# Mutating an antibody Fv against an Fe/B12 periplasmic-binding domain-containing protein

The target was an Fe/B12 periplasmic-binding domain-containing protein from Alphaproteobacteria.

Target sequence, possibly a single domain (residues written without a prefix): MPDATYVAFVPNGMSAKLRNVLQQEDTGAITWRERKVMFGSEFYFSGPPKLARATHAYVSQWVVGH

Starting Fv (heavy chain H: and light chain L:, each numbered sequentially): VH: QVQLVESGPGRVKPSQTLSLTCTVSGDSISSGEHTWNWIRQPAGKELEWIGRIYANGFTLYNPSLKSRVTISVDRSKNEFSLTLNSVTAADTAVYFCGRANGSKGLDYWGQGTLVTVSS VL: AIQMTQSPSTLSASVGDRVTITCRASQDVDDYVAWYQQKPGKAPKLLIYDATSLESGVPTRFSGSGSGTEFTLTISSLQPDDFASYYCQQDYDVPTFGRGTKVEIK

The predicted pose of the binder on its target:
């Protein structure tokens, strides 16, 4: 399966926390990048489709829950 | 195959609310792979990005329209919608919905719908 | 907002010509630039993304170049289907489009 890329919007404040975690952790087969946008950032998660989708879902739930 | 189709009234009176719906087939708006966008092209030539909605429910709007615009989703119908309040003649345009693949541009567009703002 | 200054606004060309269209961004937009083709009464069609990457299904006579503030769309040998308007778009910040270049038959 080719890699898939998922995008989550993360508001300002929360984006800094996520960036710090991602910079310090071994993300395994997931690569990520951040693009600053109005009022937050877009985080892109790329890798094996199931893992990339799960990573996106986890981040999205974390963002919505706060 | 992915298809986007705009629907809504073709004419709106000044000061009223413009409402459009984009129906998506061949892809899920609940997928986190894409963003769902509204773009318009006024009677002039310049395309104007209106805003986008993400799978996690957040929206971003063009600052020039932010006070008047809302984008929302109906996941059960696989649709997303545009509401633009307090319209004037300057809002007369062809309105397009579009799918973006991250930052890679708008790879699928609806055919567009003309909305005319007139008395 | 980032302004995209597109030139020329109109270009007359013949089938077989090499056509070059330029966009200049008012600030550095990295490679977050797309190019679109639009025919009258139709939606724009994506040609190039990330400044240089050819969209699937787009003929190889189309190419993009540039980064930062200067970007170019090139049609190596103009075909009859290529008479259309072309738009650049940045997506570094609030997406904005150039005013378009109409490519007309000479």
């Amino acid at each position: 399966m080719p890699d898939a890329t998922y995008v989550a919007f993360v508001p300002n404040g929360m984006s800094a926390k996520l960036r710090n975690v991602l910079q310090q952790e071994d993300t395994g087969a997931i690569t990520w990048r951040e693009r600053k946008v109005m009022f937050g950032s877009e985080f892109y998660f790329s890798g094996p489709p199931k893992l990339a989708r799960a990573t996106h879902a986890y981040v999205s739930q974390w963002v919505v829950g706060h | 195959q992915v298809q986007l189709v705009e629907s809504g009234p073709g004419r709106v009176k000044p000061s009223q609310t413009l409402s459009l719906t984009c129906t998506v087939s061949g892809d899920s708006i609940s997928s986190g792979e894409h963003t769902w966008n509204w773009i318009r092209q006024p009677a002039g030539k310049e395309l104007e990005w209106i805003g986008r909605i993400y799978a996690n429910g957040f929206t971003l709007y063009n600052p020039s329209l932010k006070s008047r615009v809302t984008i929302s989703v109906d996941r059960s119908k696989n649709e997303f919608s545009l509401t633009l309040n307090s319209v004037t003649a300057a809002d007369t345009a062809v309105y397009f919905c579009g799918r973006a693949n991250g930052s890679k541009g708008l790879d699928y567009w609806g055919q567009g719908t003309l909305v005319t703002v007139s008395s | 907002a980032i302004q995209m200054t597109q030139s020329p606004s109109t270009l007359s060309a013949s089938v077989g010509d090499r056509v070059t269209i330029t966009c200049r961004a008012s600030q550095d937009v990295d490679d977050y630039v797309a190019w679109y083709q639009q025919k009258p009464g139709k939606a724009p069609k994506l040609l190039i993304y990330d400044a240089t990457s050819l969209e699937s299904g787009v003929p190889t006579r189309f190419s993009g170049s540039g980064s930062g503030t200067e970007f170019t769309l090139t049609i190596s040998s103009l075909q009859p289907d290529d008479f259309a308007s072309y738009y650049c778009q940045q997506d570094y910040d609030v997406p904005t489009f150039g005013r378009g270049t109409k490519v007309e038959i000479k």

All structures and effects on binding described here were computed predictions, not measurements.

## H:T59A/L:D91T/L:V94P

In CDR-L3, L:D91 formed a salt bridge and a backbone hydrogen bond with target R35, and L:V94 rested against M38. H:T59 in CDR-H2 had no stable contact.

The variant scored above the starting design and became the parent. L:T91 gave up the salt bridge but kept the backbone bond, while L:P94 and H:A59 made no lasting contacts and H:N56 left S60. The unmutated L:D93 now packed against V37 and M38 and hydrogen-bonded to the M38 backbone. Proline restricts a loop's shape and may have helped position L:D93, though no mutation could be credited alone.

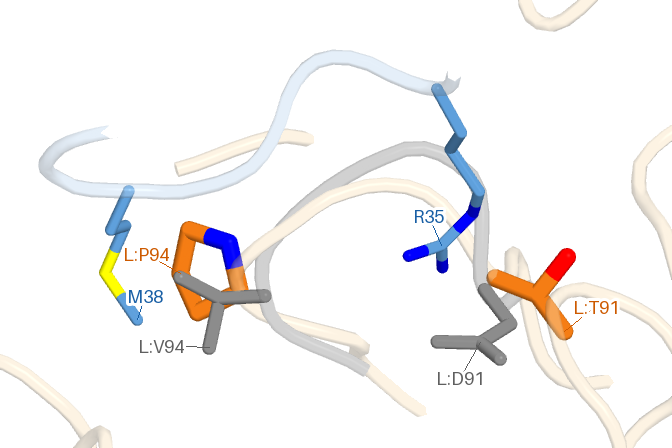
L:D91T/L:V94P near R35 and M38, with old side chains in gray, new ones in orange and target residues in blue. Here and below, any dashes link polar atoms that lie close in one sampled model; only those that persist from model to model count as bonds in the text.

## H:G32R/H:F58I

H:G32 in CDR-H1 shared a backbone-to-backbone hydrogen bond with V7. The ring of H:F58 in CDR-H2 covered a hydrophobic patch of F9, P11 and V63.

This pair scored far below the parent. H:R32 kept the backbone bond and reached Y6 and target H56, but its positive charge sat near R53. H:I58 touched only F9. Charge repulsion and poorer coverage of the patch were both plausible costs.

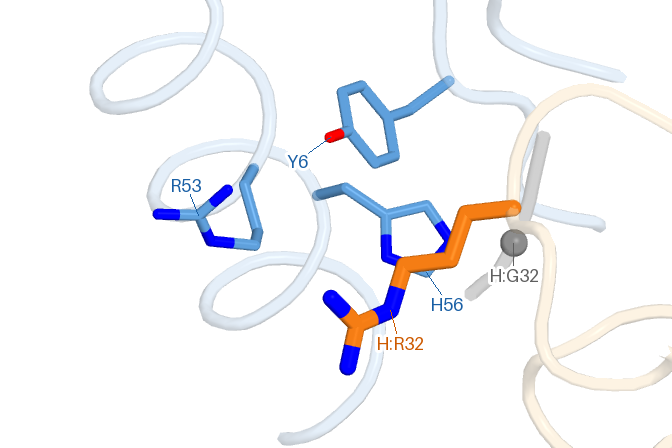
H:G32R with target Y6, R53 and H56.

## H:E33Y/L:Y92E

H:E33 in CDR-H1 lay against Y6, and L:Y92 in CDR-L3 only grazed R35.

The result was a score far below the parent's. H:Y33 packed against T5, V7 and Y44, but the neighboring backbone bond from H:G32 to V7 disappeared, and L:E92 found no stable partner. Accommodating the ring may have pulled the loop away from the target strand.

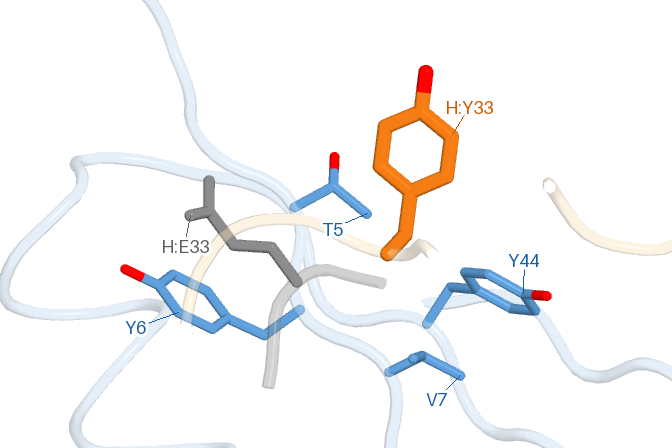
H:E33Y among target T5, Y6, V7 and Y44.

## H:F58Y/H:S103T/L:D93Q

H:F58 sat on the hydrophobic patch, H:S103 in CDR-H3 leaned on R35, and L:D93 held V37 and M38.

Although each change was chemically modest, the variant scored far below the parent. It had no reliable predicted pose, so contacts could not explain the drop.

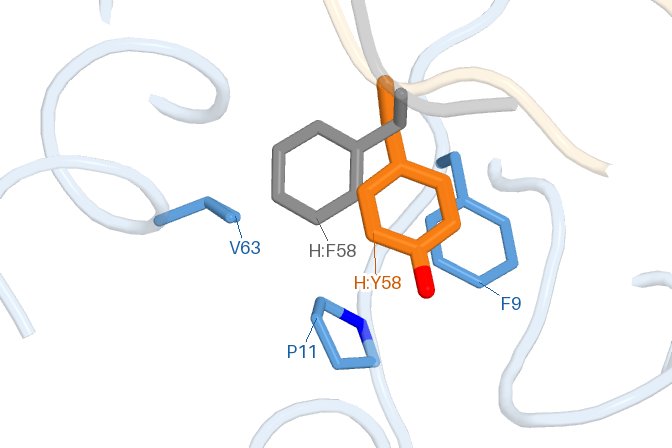
H:F58Y with target F9, P11 and V63.

## H:F58Y/L:D93N

The H:F58 ring, on F9, P11 and V63, again gained a hydroxyl. L:D93, which bonded to the M38 backbone, became its neutral amide counterpart.

Together they scored below the parent. Both new residues kept their packing partners, but L:N93 lacked the hydrogen bond. A carboxylate accepts a bond from a backbone NH more strongly than an amide does, which may explain the decline, although a cost from the hydroxyl could not be excluded.

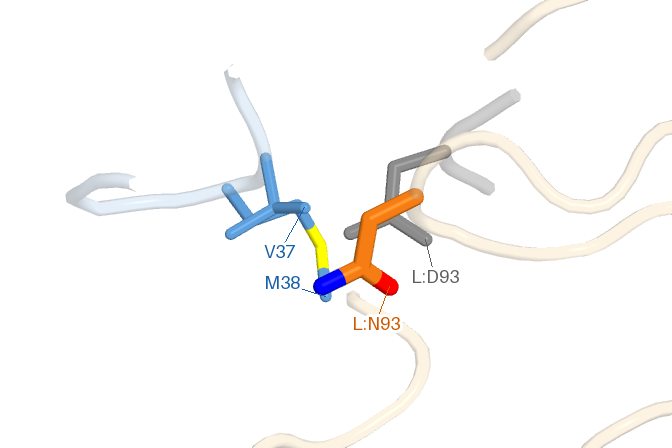
L:D93N beside target V37 and M38.

## H:Y54E/H:Y61L

In CDR-H2, H:Y54 packed against F9 and E42 and hydrogen-bonded to E42. H:Y61 just brushed M38.

This variant scored far below the parent, and its placement on the target was uncertain. Glutamate would remove the aromatic packing and put a negative charge near E42, a likely but unproven cause.

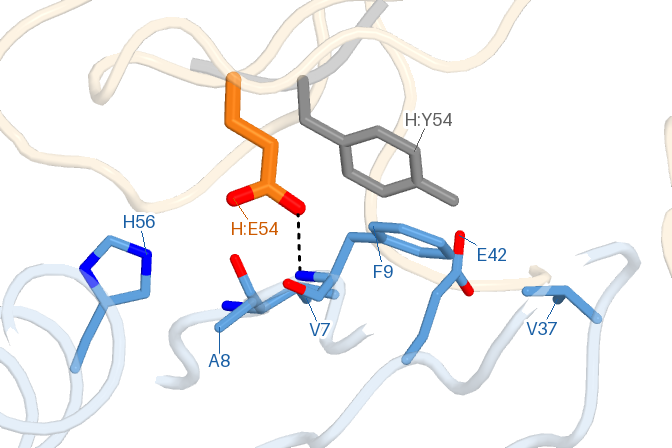
H:Y54E and its target surroundings, including V7, F9 and E42.

## H:G32D/H:T35V/H:G102S

H:G32 made the backbone bond to V7. H:T35 in CDR-H1 lightly touched V7 and E42, and H:G102 in CDR-H3 skimmed R35, E42 and Y44.

The trio scored far below the parent. H:D32 kept its bond and met target H56, H:V35 still grazed V7, and H:S102 added hydrogen bonds to R33 and Y44, while H:S103 came off R35. These contacts did not account for so large a fall. Glycine allows backbone shapes that other residues resist, so loop strain was one possibility.

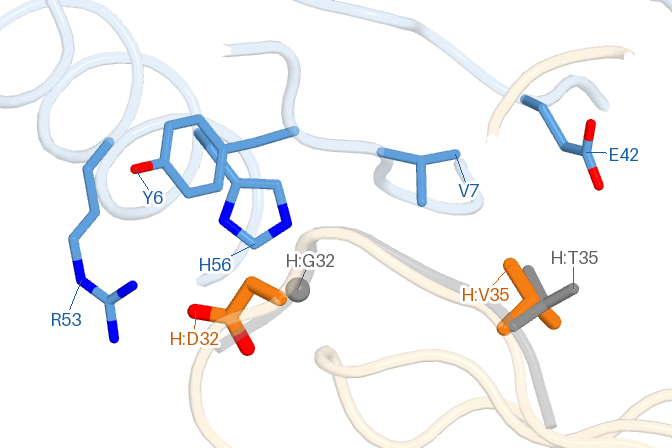
H:G32D/H:T35V with target Y6, V7, E42, R53 and H56.

## H:G32V/H:G102Y

The same two glycines, H:G32 at V7 and H:G102 at the fringe of R35, E42 and Y44, received bulkier side chains.

The score fell far below the parent's, and no dependable pose emerged. Crowding or lost backbone freedom in either loop could have been responsible.

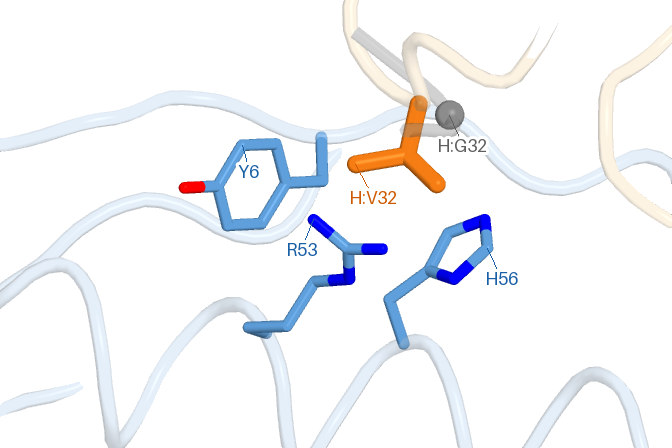
H:G32V near target Y6, R53 and H56.

## H:G32W/H:Y54N/L:D93Y

Each original residue supplied a hydrogen bond: H:G32 to V7, H:Y54 to E42 and L:D93 to M38.

Replacing them gave a variant that scored far below the parent and could not be placed with confidence. Disturbing three loops at once probably left too little of the interface intact.

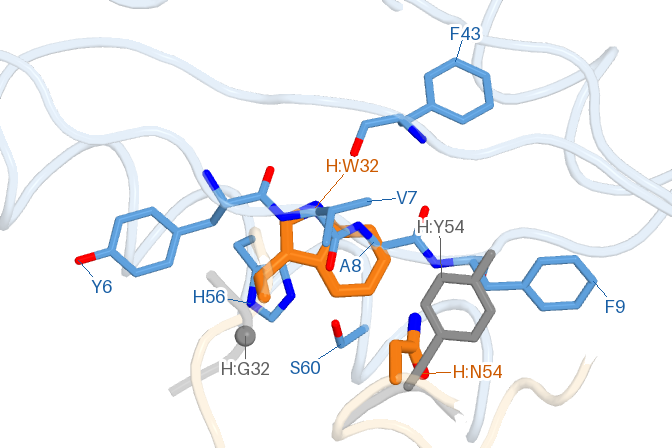
H:G32W/H:Y54N laid onto the parent's pose, near target Y6, V7, F9 and H56.

## L:Y92S/L:D93L

L:Y92 made only glancing contact with R35, whereas its neighbor L:D93 packed against V37 and M38 and bonded to the M38 backbone.

This combination scored far below the parent. L:S92 grazed R35 much as tyrosine had, but L:L93 retained only V37. Leucine's side chain cannot hydrogen-bond, which made the lost link to M38 the likelier cause.

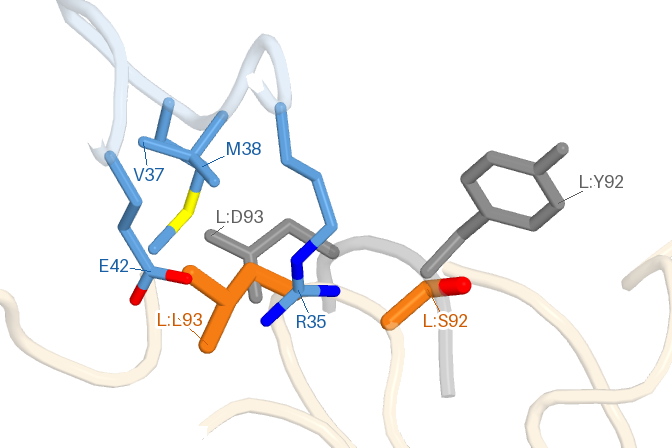
L:Y92S/L:D93L with target R35, V37, M38 and E42.

## H:R52N/H:Y54I

Both CDR-H2 residues engaged E42. H:R52 formed a salt bridge with it, despite lying near the positive R35, and H:Y54 hydrogen-bonded to it while touching F9.

The variant scored far below the parent, with no trustworthy pose. Any relief from repulsion by R35 was presumably outweighed by E42 losing both partners.

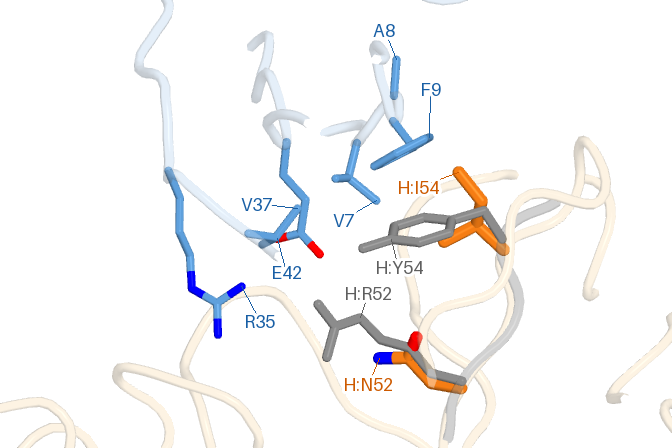
H:R52N/H:Y54I laid onto the parent's pose, near target F9, R35 and E42.

## H:S31T/H:R52H

H:S31 in CDR-H1 was at the edge of contact with Y6 and target H56, while H:R52 paired with E42.

Here too the score was far below the parent's and the pose unresolved. Histidine is shorter than arginine and mostly neutral, so it probably could not sustain the salt bridge, though H:S31T may also have contributed.

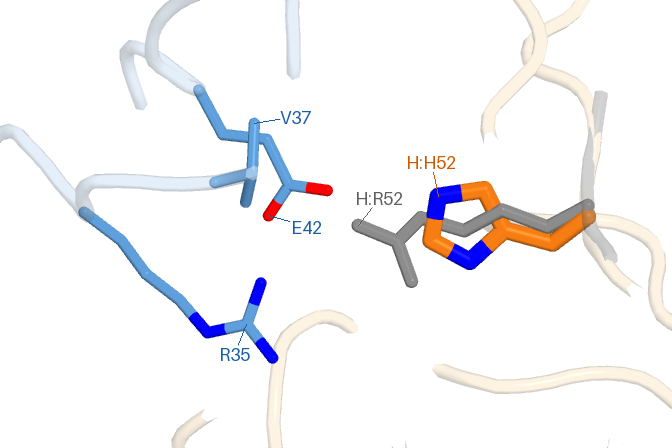
H:R52H laid onto the parent's pose, with target R35, V37 and E42.

## H:F58I/L:D93G

H:F58 spanned F9, P11 and V63, and L:D93 gripped the segment at V37 and M38.

The pair scored below the parent. H:I58 reached only F9, L:G93 scarcely met M38, and the Fv shifted on the target. The H:R52 salt bridge and the packing of framework residue H:W49 against M38 were lost. New hydrogen bonds from H:S103 to R35 and E42 may have partly compensated.

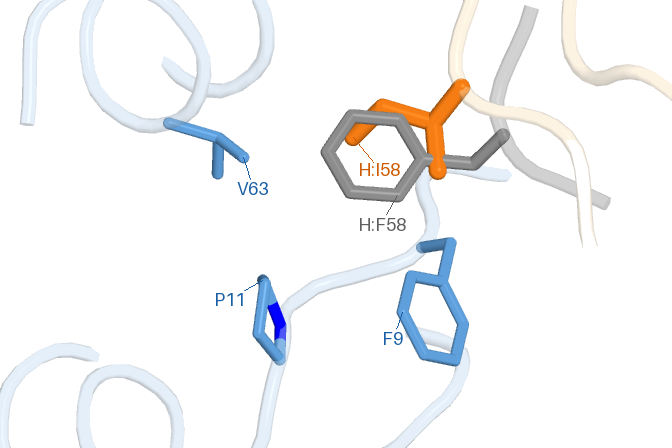
H:F58I beside target F9, P11 and V63.

## H:E33T/H:L60R

H:E33 rested on Y6, and H:L60 in CDR-H2 nestled among F9, V37 and M38.

These mutations scored far below the parent. H:T33 preserved the Y6 contact, but H:R60 kept only F9. Placing a long, charged side chain among hydrophobic residues was the more probable source of the loss.

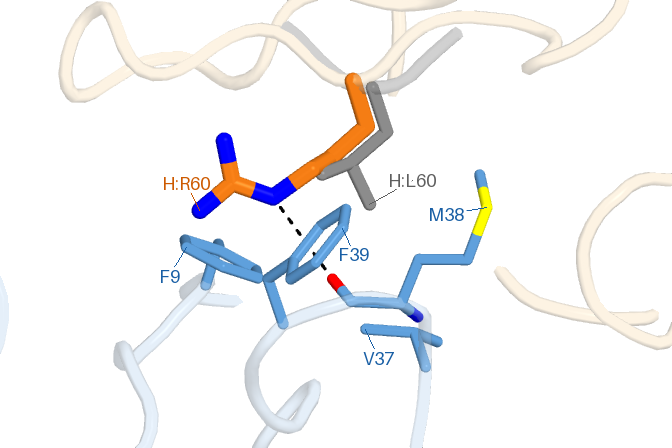
H:L60R with target F9, V37, M38 and F39.

## H:K104R/L:Y92S

H:K104 in CDR-H3 had no persistent contact with the target, and L:Y92 only brushed R35.

This variant scored above the parent and replaced it. H:R104 packed against Y44, although its charge lay near R35, which L:S92 still grazed. H:N101 gained a backbone hydrogen bond to Y44, H:S103 traded packing against R35 for a hydrogen bond, and H:N56 returned to S60. Arginine's flat guanidinium group suits aromatic rings and may have settled CDR-H3, but the two mutations were not tested separately.

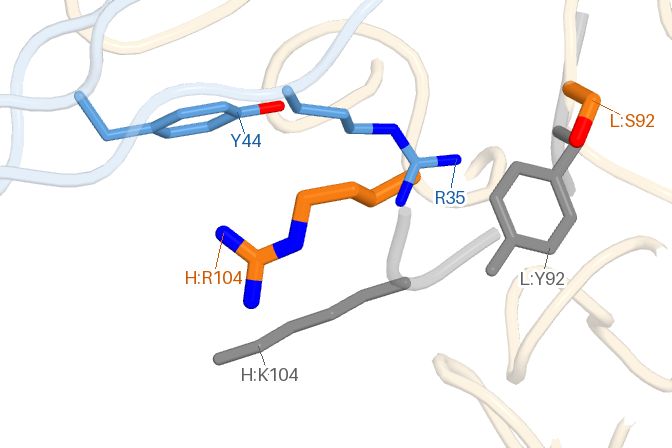
H:K104R/L:Y92S with target R35 and Y44.

## The final design: H:T59A/H:K104R/L:D91T/L:Y92S/L:V94P

That last variant was the best overall. It scored far above the starting Fv, and its interface was predicted with confidence.

Final sequence: VH: QVQLVESGPGRVKPSQTLSLTCTVSGDSISSGEHTWNWIRQPAGKELEWIGRIYANGFALYNPSLKSRVTISVDRSKNEFSLTLNSVTAADTAVYFCGRANGSRGLDYWGQGTLVTVSS VL: AIQMTQSPSTLSASVGDRVTITCRASQDVDDYVAWYQQKPGKAPKLLIYDATSLESGVPTRFSGSGSGTEFTLTISSLQPDDFASYYCQQTSDPPTFGRGTKVEIK

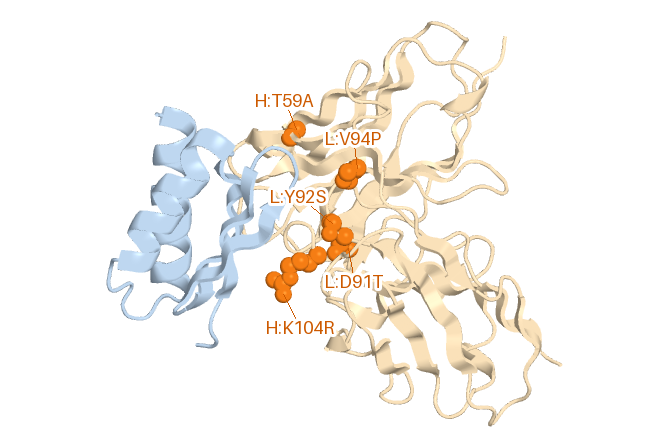
The whole final complex, with the target in pale blue, the Fv in pale orange and side chains that differ from the start as orange spheres.

## What this target wants from a binder

Because mutations always came in groups, preferences at single positions remained inferences. The predictions favored a CDR-H2 that satisfied E42 while covering the hydrophobic surface beside it. That meant a long positive side chain at H:R52, a hydrogen-bonding aromatic at H:Y54, a nonpolar ring at H:F58 over F9, P11 and V63, and an aliphatic residue at H:L60.

On either side, they favored hydrogen bonds to the target's backbone, from glycine at H:G32 to V7 and from aspartate at L:D93 to M38. In the final model, H:W49, H:P63 and L:P94 also surrounded M38. R35 was held by packing from L:Y32, a salt bridge from L:D50 and hydrogen bonds from the small polar L:T91 and H:S103, while H:R104 lay against Y44.

The predictions argued against removing E42's partners, putting charge at H:L60, and replacing H:F58, L:D93 or the glycines H:G32 and H:G102. The favored variants left those anchors in place and changed residues around them.